A binder for the CUB domain of human enteropeptidase faces a mixed chemical problem. The site combines nonpolar side chains on β-strands with loops rich in aromatic and acidic residues, so a partner must cover greasy surface while satisfying nearby charges and hydrogen bonds.

Target: CDGRFLLTGSSGSFQATHYPKPSETSVVCQWIIRVNQGLSIKLSFDDFNTYYTDILDIYEGVGSSKILRASIWETNPGTIRIFSNQVTATFLIESDESDYVGFNATYTAF

Starting design, a helical minibinder of 86 residues: MSRDEFLDLYAEEMKIIGPEKRASFKKRLKKLKTKKEREKFIKERKQEIRETIENLGEKVGAKELAKELANLFDSNFEKFMAKKYQ

Predicted starting complex, target first:
Amino acid sequence: CDGRFLLTGSSGSFQATHYPKPSETSVVCQWIIRVNQGLSIKLSFDDFNTYYTDILDIYEGVGSSKILRASIWETNPGTIRIFSNQVTATFLIESDESDYVGFNATYTAF
Amino acid sequence: MSRDEFLDLYAEEMKIIGPEKRASFKKRLKKLKTKKEREKFIKERKQEIRETIENLGEKVGAKELAKELANLFDSNFEKFMAKKYQ
Repeated sequence: CDGRFLLTGSSGSFQATHYPKPSETSVVCQWIIRVNQGLSIKLSFDDFNTYYTDILDIYEGVGSSKILRASIWETNPGTIRIFSNQVTATFLIESDESDYVGFNATYTAF
Repeated sequence: MSRDEFLDLYAEEMKIIGPEKRASFKKRLKKLKTKKEREKFIKERKQEIRETIENLGEKVGAKELAKELANLFDSNFEKFMAKKYQ
């Protein structure tokens, strides 16, 4: 990925730019998840295979008021529950190793 | 300056200097044979990463964010090396 993405359904998925092919350049990707006001966001992860310089940050909220809730690499964090209708996720990609393919994430409103 | 803004700047810096650093790291990693060589490599690589991040932090007025990121990468690198050579 390269840039910023908005996800607005009650469920959806997103993945690092390493999927399906490794990135050859350094970039920060961003996803904003927005579900209906009054609901919360549950994140789940498949295939968490990141290089030591690749960092996934999960924030509650958006913009300048967002709050960092998790900073993740290497180990699949399992399920993360964010009690807000908005989540910002950012992923730093600095790896050029083909064996480190990133992650696949899904979210659901709850 | 926010954490995500600093990471954007770091990514831009690494577009310039990263390719050579990654190639050098990969080449050196293939040559490691003993525990002493790995320990020396860990120390040298950690210092290189820290210097890169902290230099950027000073340039953009974000020393505390740089320190936090450098500490994170040091920890991640140690886990990576332990896993690779266990």

All structures and effects here are computed by modelling and comparing interfaces, and none is measured. Edits are always to the binder, and each variant is judged against the parent sequence, the best design up to that point.

What happens when Lys15 to Asn is paired with Asn76 to Val? Lys15, in helix 1, rests on target Ser26. Asn76, in helix 3, lies against target Tyr52 and Trp73, hydrogen bonding to the tyrosine's backbone and to the tryptophan.

Result: The predicted effect is strongly negative, and no reliable binding pose emerges. Valine's side chain cannot make those hydrogen bonds, a plausible cause, though either edit could be responsible.

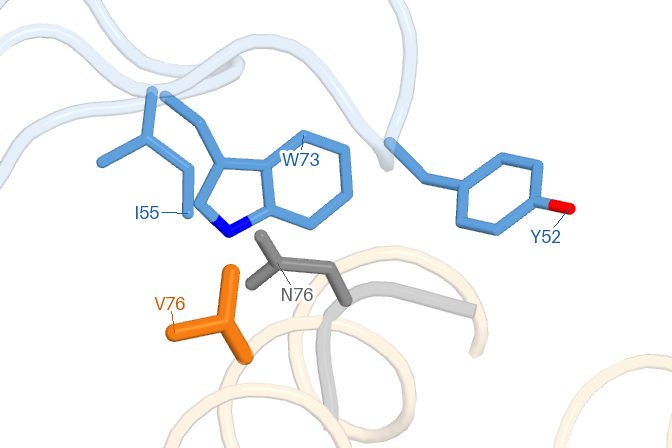
Asn76 to Val on the parent's pose, with the old side chain gray, the new one orange, and target Tyr52, Ile55 and Trp73 blue. The close-ups each come from a single predicted structure, whose polar contacts are dashed; the discussion ignores those that don't recur across predictions.

In helix 1, Gly18 grazes target Glu94, while Arg22 forms salt bridges with target Glu94 and Asp96 and a hydrogen bond to the Glu94 backbone. What do Gly18 to Asn and Arg22 to His do?

Result: Their predicted effect is negative, leaving the binder's placement uncertain. Histidine, shorter and mostly uncharged, probably serves this acidic loop poorly, but its share cannot be separated from the asparagine's.

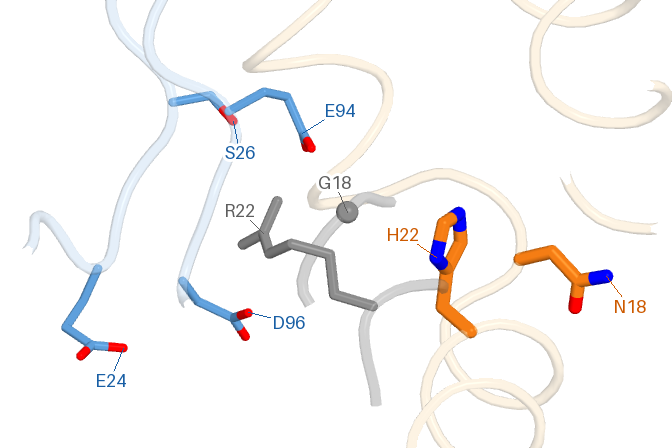
Arg22 to His and Gly18 to Asn, overlaid on the parent's pose near target Glu94 and Asp96.

How does Leu56 to His with Phe73 to Leu fare? Leu56, in helix 2, has no lasting contact with the target, and Phe73, in helix 3, presses against target Thr53 and Ile55.

Result: The pair has a large negative predicted effect, with no dependable pose. A polar histidine might disturb the binder's own packing, or the smaller leucine might leave a gap that nothing fills.

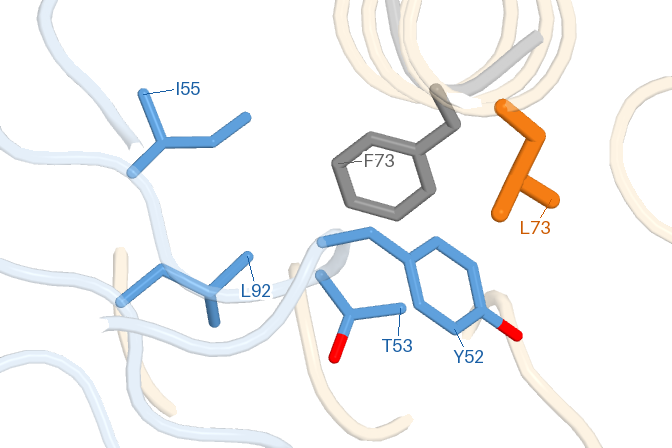
Phe73 to Leu, set on the parent's pose beside target Thr53 and Ile55.

Ala11, in helix 1, sits against target Ser26 and Val27, and Phe80, in helix 3, against target Tyr51 and Tyr52. What follows from Ala11 to Glu and Phe80 to Tyr?

Result: The predicted effect is sharply negative, and the new contacts cannot be assigned. Both edits add size and polarity at packed positions, so crowding or the cost of burying polar groups may be to blame.

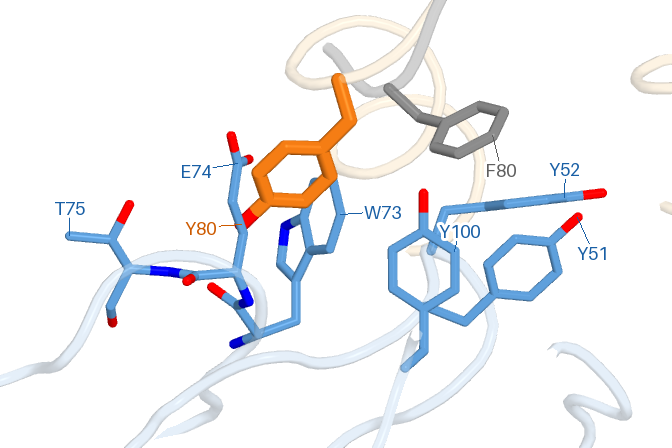
Phe80 to Tyr on the parent's pose, near target Tyr51, Tyr52 and Trp73.

What about Phe73 to Trp with Phe80 to Ala? This enlarges the helix 3 ring that meets target Thr53 and Ile55 and removes the one that meets target Tyr51 and Tyr52.

Result: The prediction is strongly negative and gives no trustworthy complex. Tryptophan may be too bulky, and alanine can cover little of the tyrosines, although neither explanation is tested alone.

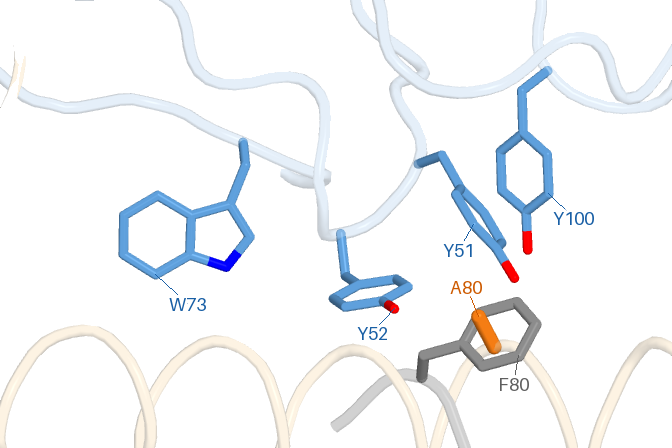
Phe80 to Ala, with target Tyr51, Tyr52, Trp73 and Tyr100.

Lys83, near the end of helix 3, forms a salt bridge with target Glu74. What is the effect of Lys83 to Tyr by itself?

Result: This one edit has a large negative predicted effect, and the pose becomes unreliable. A neutral ring cannot replace the charge pair, which suggests that the salt bridge helps secure this end of the helix.

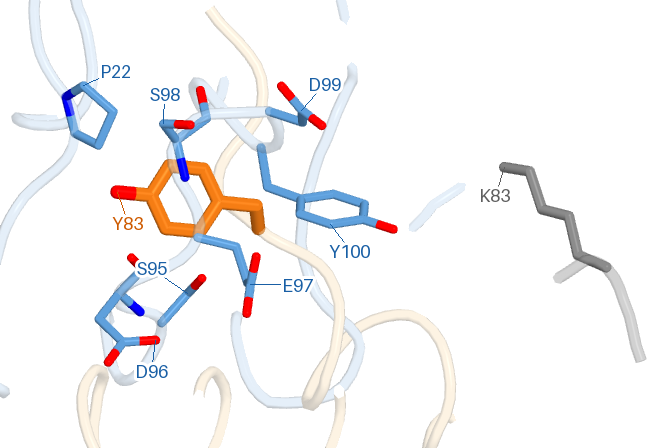
Lys83 to Tyr, superimposed on the parent's pose, with target Asp96, Glu97 and Tyr100 among the residues drawn.

Asp8, in helix 1, only brushes target Val28, as Leu69, in helix 3, does target Ile55. How do Asp8 to Phe and Leu69 to Glu compare with the parent sequence?

Result: The predicted effect is heavily negative, without a settled pose. A carboxylate may be unwelcome beside the target's nonpolar Ile55, and the new ring at position 8 could also interfere.

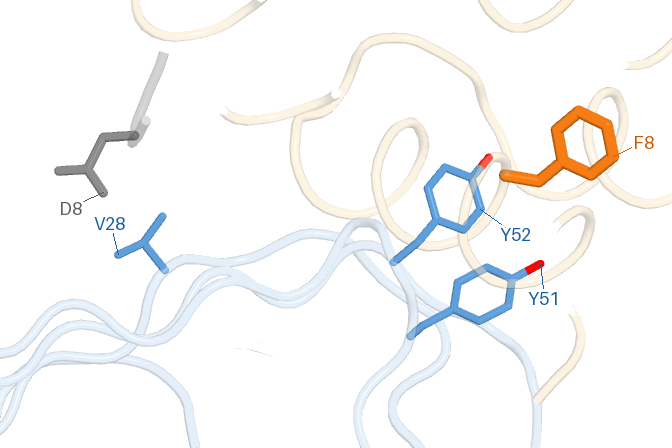
Asp8 to Phe on the parent's pose, with target Val28, Tyr51 and Tyr52.

What comes of Tyr10 to Val and Lys83 to Asn? Tyr10, in helix 1, leans on target Leu92, and Lys83 pairs with target Glu74.

Result: A strongly negative effect is predicted, and the binder cannot be placed with confidence. Losing the lysine's charge again fits the outcome, though valine may also fall short of the target's leucine.

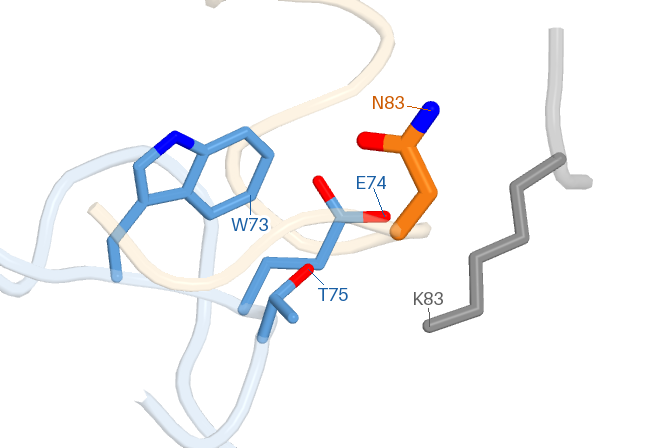
Lys83 to Asn, laid over the parent's pose near target Trp73, Glu74 and Thr75.

Lys26, in helix 1, makes glancing contact with target Glu97, while Phe80 covers target Tyr51 and Tyr52. Which way do Lys26 to His and Phe80 to Gln move the prediction?

Result: It moves far in the negative direction, with no clear pose. Tyrosine, alanine and glutamine at position 80 all appear in poorer variants, hinting that phenylalanine suits the aromatic patch, but each comes with a second edit.

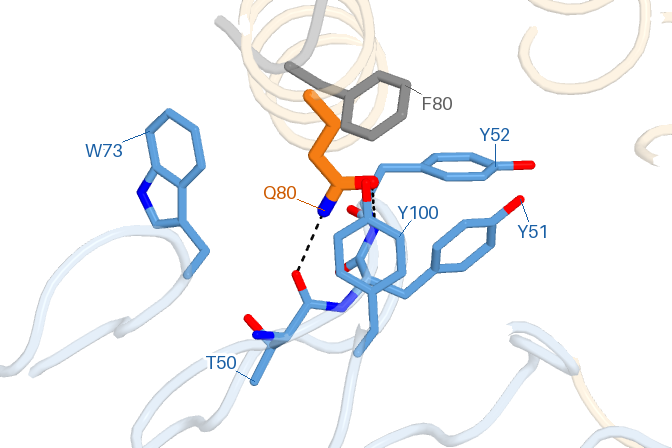
Phe80 to Gln, beside target Tyr51, Tyr52 and Trp73.

What if the edits are Asp8 to Ile and Lys79 to Ile? Asp8 skims target Val28, and Lys79, in helix 3, lies along target Trp73.

Result: The predicted effect is large and negative, and the contacts are unresolved. Lysine's flexible chain can drape over an indole ring as branched isoleucine may not, though position 8 could matter too.

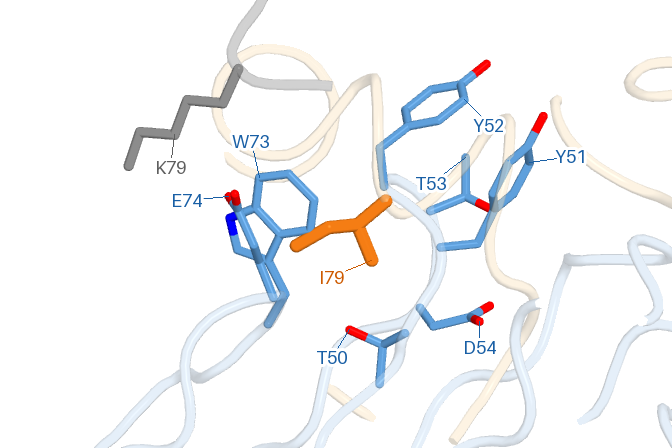
Lys79 to Ile on the parent's pose, near target Tyr52, Trp73 and Glu74.

Leu7, in helix 1, lightly touches target Val28, Asp57 and Leu92, and Phe77, in helix 3, meets target Tyr52. What do Leu7 to His and Phe77 to His bring?

Result: They bring a negative predicted effect and an uncertain pose. Each puts a polar ring in place of a nonpolar side chain, which may loosen the packing.

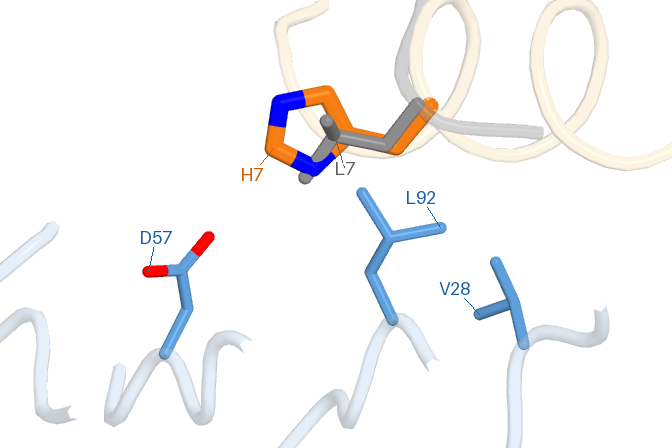
Leu7 to His, with target Val28, Asp57 and Leu92.

How does the design respond to Arg45 to His and Leu65 to Gln? Arg45 reaches from helix 2 to hydrogen bond with target Tyr52, whereas Leu65, in helix 3, has no regular target partner.

Result: The predicted effect is strongly negative, with no credible pose, so the starting design is still the parent sequence. Histidine may be too short for the hydrogen bond, or glutamine may unsettle the helical bundle.

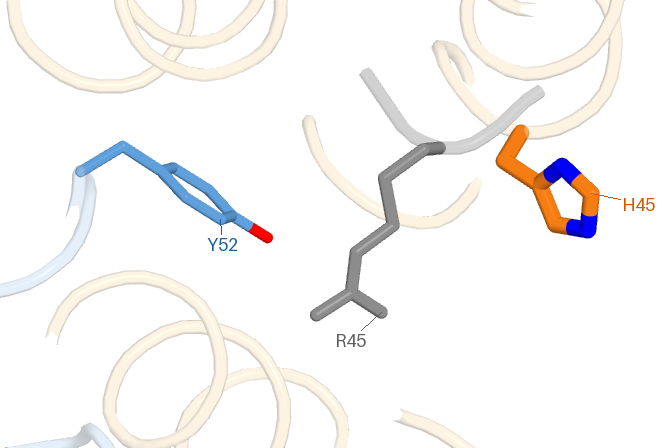
Arg45 to His, placed on the parent's pose by target Tyr52.

Glu20, in helix 1, makes no consistent contact with the target. What does the charge reversal Glu20 to Lys do?

Result: The predicted effect is positive, and this variant becomes the parent sequence. Lys20 has no steady partner either, but binder Asp4 gains a hydrogen bond to target Gln30. Added positive charge may suit the acidic site at long range, though no direct contact explains the gain.

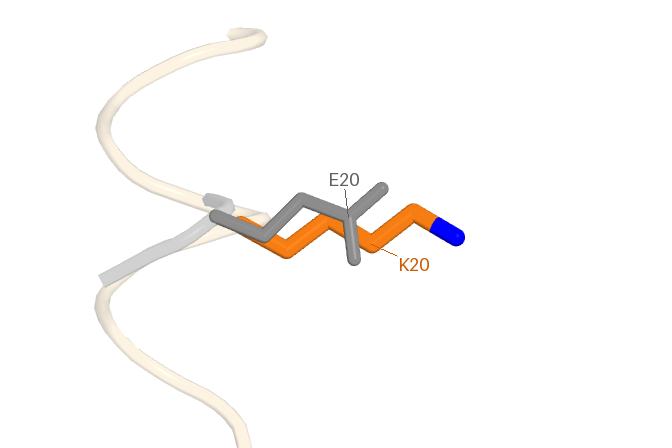
Glu20 to Lys, with no target residue near enough to draw.

With Lys20 in place, Leu69 in helix 3 has no persistent target contact. What happens with Leu69 to Phe alone?

Result: The predicted effect is strongly negative, and the pose is no longer dependable. The new ring may crowd the binder's own Phe73, one helical turn away.

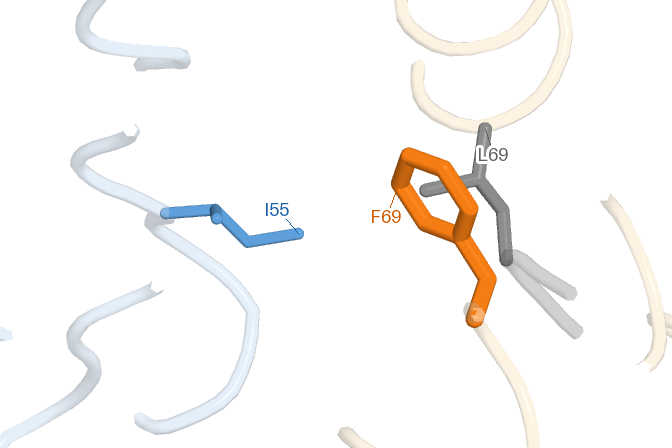
Leu69 to Phe, next to target Ile55.

What is the outcome of Leu7 to Tyr with Ala11 to Met? Leu7 just reaches target Val28, Asp57 and Leu92, and Ala11 nestles against target Ser26 and Val27.

Result: A large negative effect is predicted, with no reliable contacts to inspect. Methionine, like glutamate earlier, may overfill the space at position 11, though the tyrosine also adds bulk.

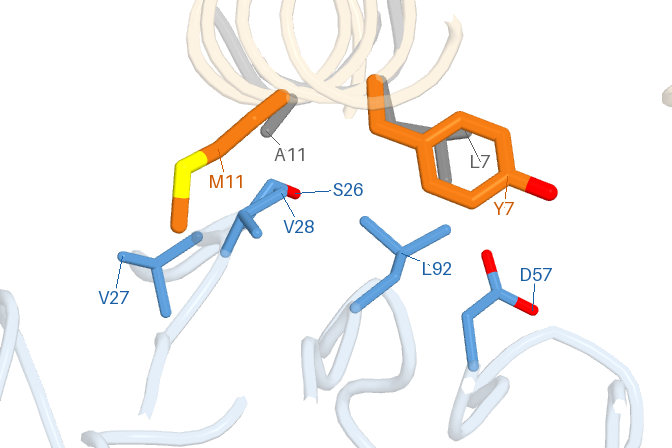
Ala11 to Met and Leu7 to Tyr on the parent's pose, with target Ser26, Val27, Val28, Asp57 and Leu92.

In the parent sequence, Leu69 lacks a steady target contact and Phe73 rests on target Thr53 and Ile55. What do Leu69 to Phe and Phe73 to Leu do together?

Result: Their predicted effect is positive, and both join Lys20 in the parent sequence. Phe69 now reaches target Leu92, while Leu73 keeps the contact with target Ile55. Since Phe69 alone fares so poorly on the same parent, its value depends on position 73. Probably the smaller leucine makes room for the ring, which in turn replaces the lost bulk.

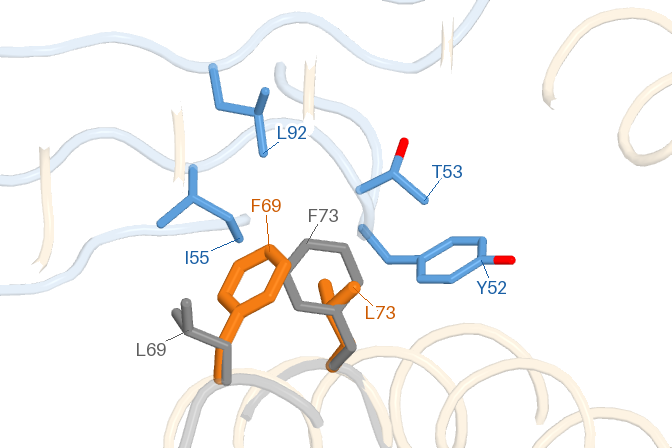
Leu69 to Phe and Phe73 to Leu, with target Tyr52, Thr53, Ile55 and Leu92.

In helix 1, Ala11 sits against target Ser26 and Val27, while Arg22 pairs with target Glu94 and Asp96, hydrogen bonds to the Glu94 backbone and touches target Ser95. What do Ala11 to Met and Arg22 to Ile do to the parent sequence?

Result: The predicted effect is strongly negative, no firm pose appears, and neither edit is kept. Isoleucine offers the acidic loop no charge and methionine may be too large, so either could be the cause.

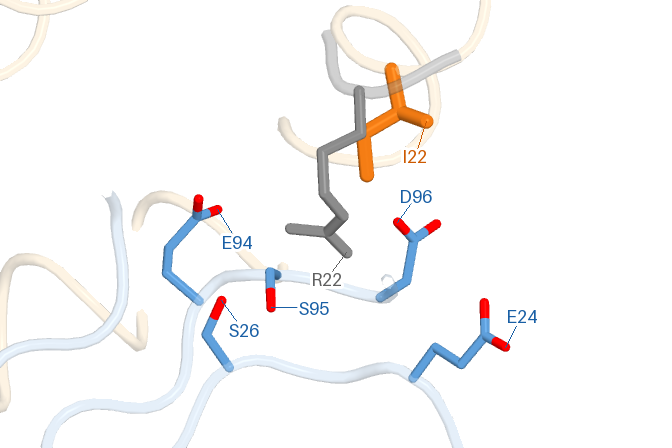
Arg22 to Ile on the parent's pose, near target Glu94, Ser95 and Asp96.

Glu37 and Asn55 both lie in helix 2, and neither engages the target consistently. How do Glu37 to Asp and Asn55 to Gly fare?

Result: The pair has a positive predicted effect and is carried forward. Neither new residue has a stable target contact, although binder Arg3 now lies against target Tyr59. A small shift of the helices is possible, but the contacts reveal neither the cause nor which edit matters.

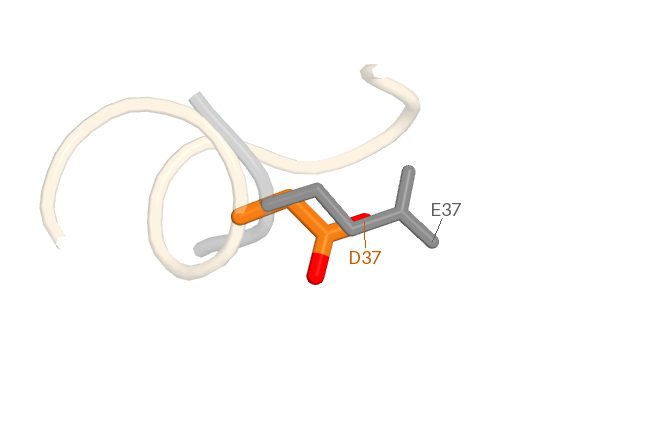
Glu37 to Asp, with no target residue within drawing distance.

The best design carries Glu20 to Lys, Glu37 to Asp, Asn55 to Gly, Leu69 to Phe and Phe73 to Leu. Its interface is modelled with confidence, and the predicted effect relative to the start is strongly positive.

Final sequence: MSRDEFLDLYAEEMKIIGPKKRASFKKRLKKLKTKKDREKFIKERKQEIRETIEGLGEKVGAKELAKEFANLLDSNFEKFMAKKYQ

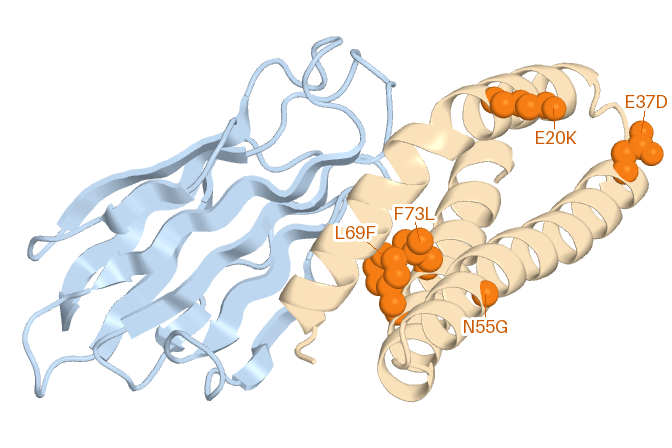
The whole final complex, with the target pale blue, the binder pale orange and the side chains that differ from the start as orange spheres.

The predictions favor a binder that sets two helices on this target, with a nonpolar center and charge pairs around it. In the center, binder Tyr10, Phe69 and Leu72 cover target Leu92 and Ile55, and the ring at 69 is favored when position 73 is leucine. Binder Phe77 and Phe80 meet the target's Tyr51 and Tyr52 patch, Asn76 hydrogen bonds to target Tyr52 and Trp73, and Lys79 lies on that tryptophan. At the rim, binder Arg3 pairs with target Asp57, Arg22 and Lys26 with the target's Glu94 to Glu97 loop, and Lys83 with target Glu74, while binder Asp4 and Asp8 meet target Lys66 and Arg4.

The predictions disfavor losing the charge at binder position 83 and having phenylalanine at both 69 and 73. On the weaker evidence of paired edits, they also favor keeping Ala11 small, Arg22 long and positive, Asn76 able to hydrogen bond, and the rings at 77 and 80 nonpolar.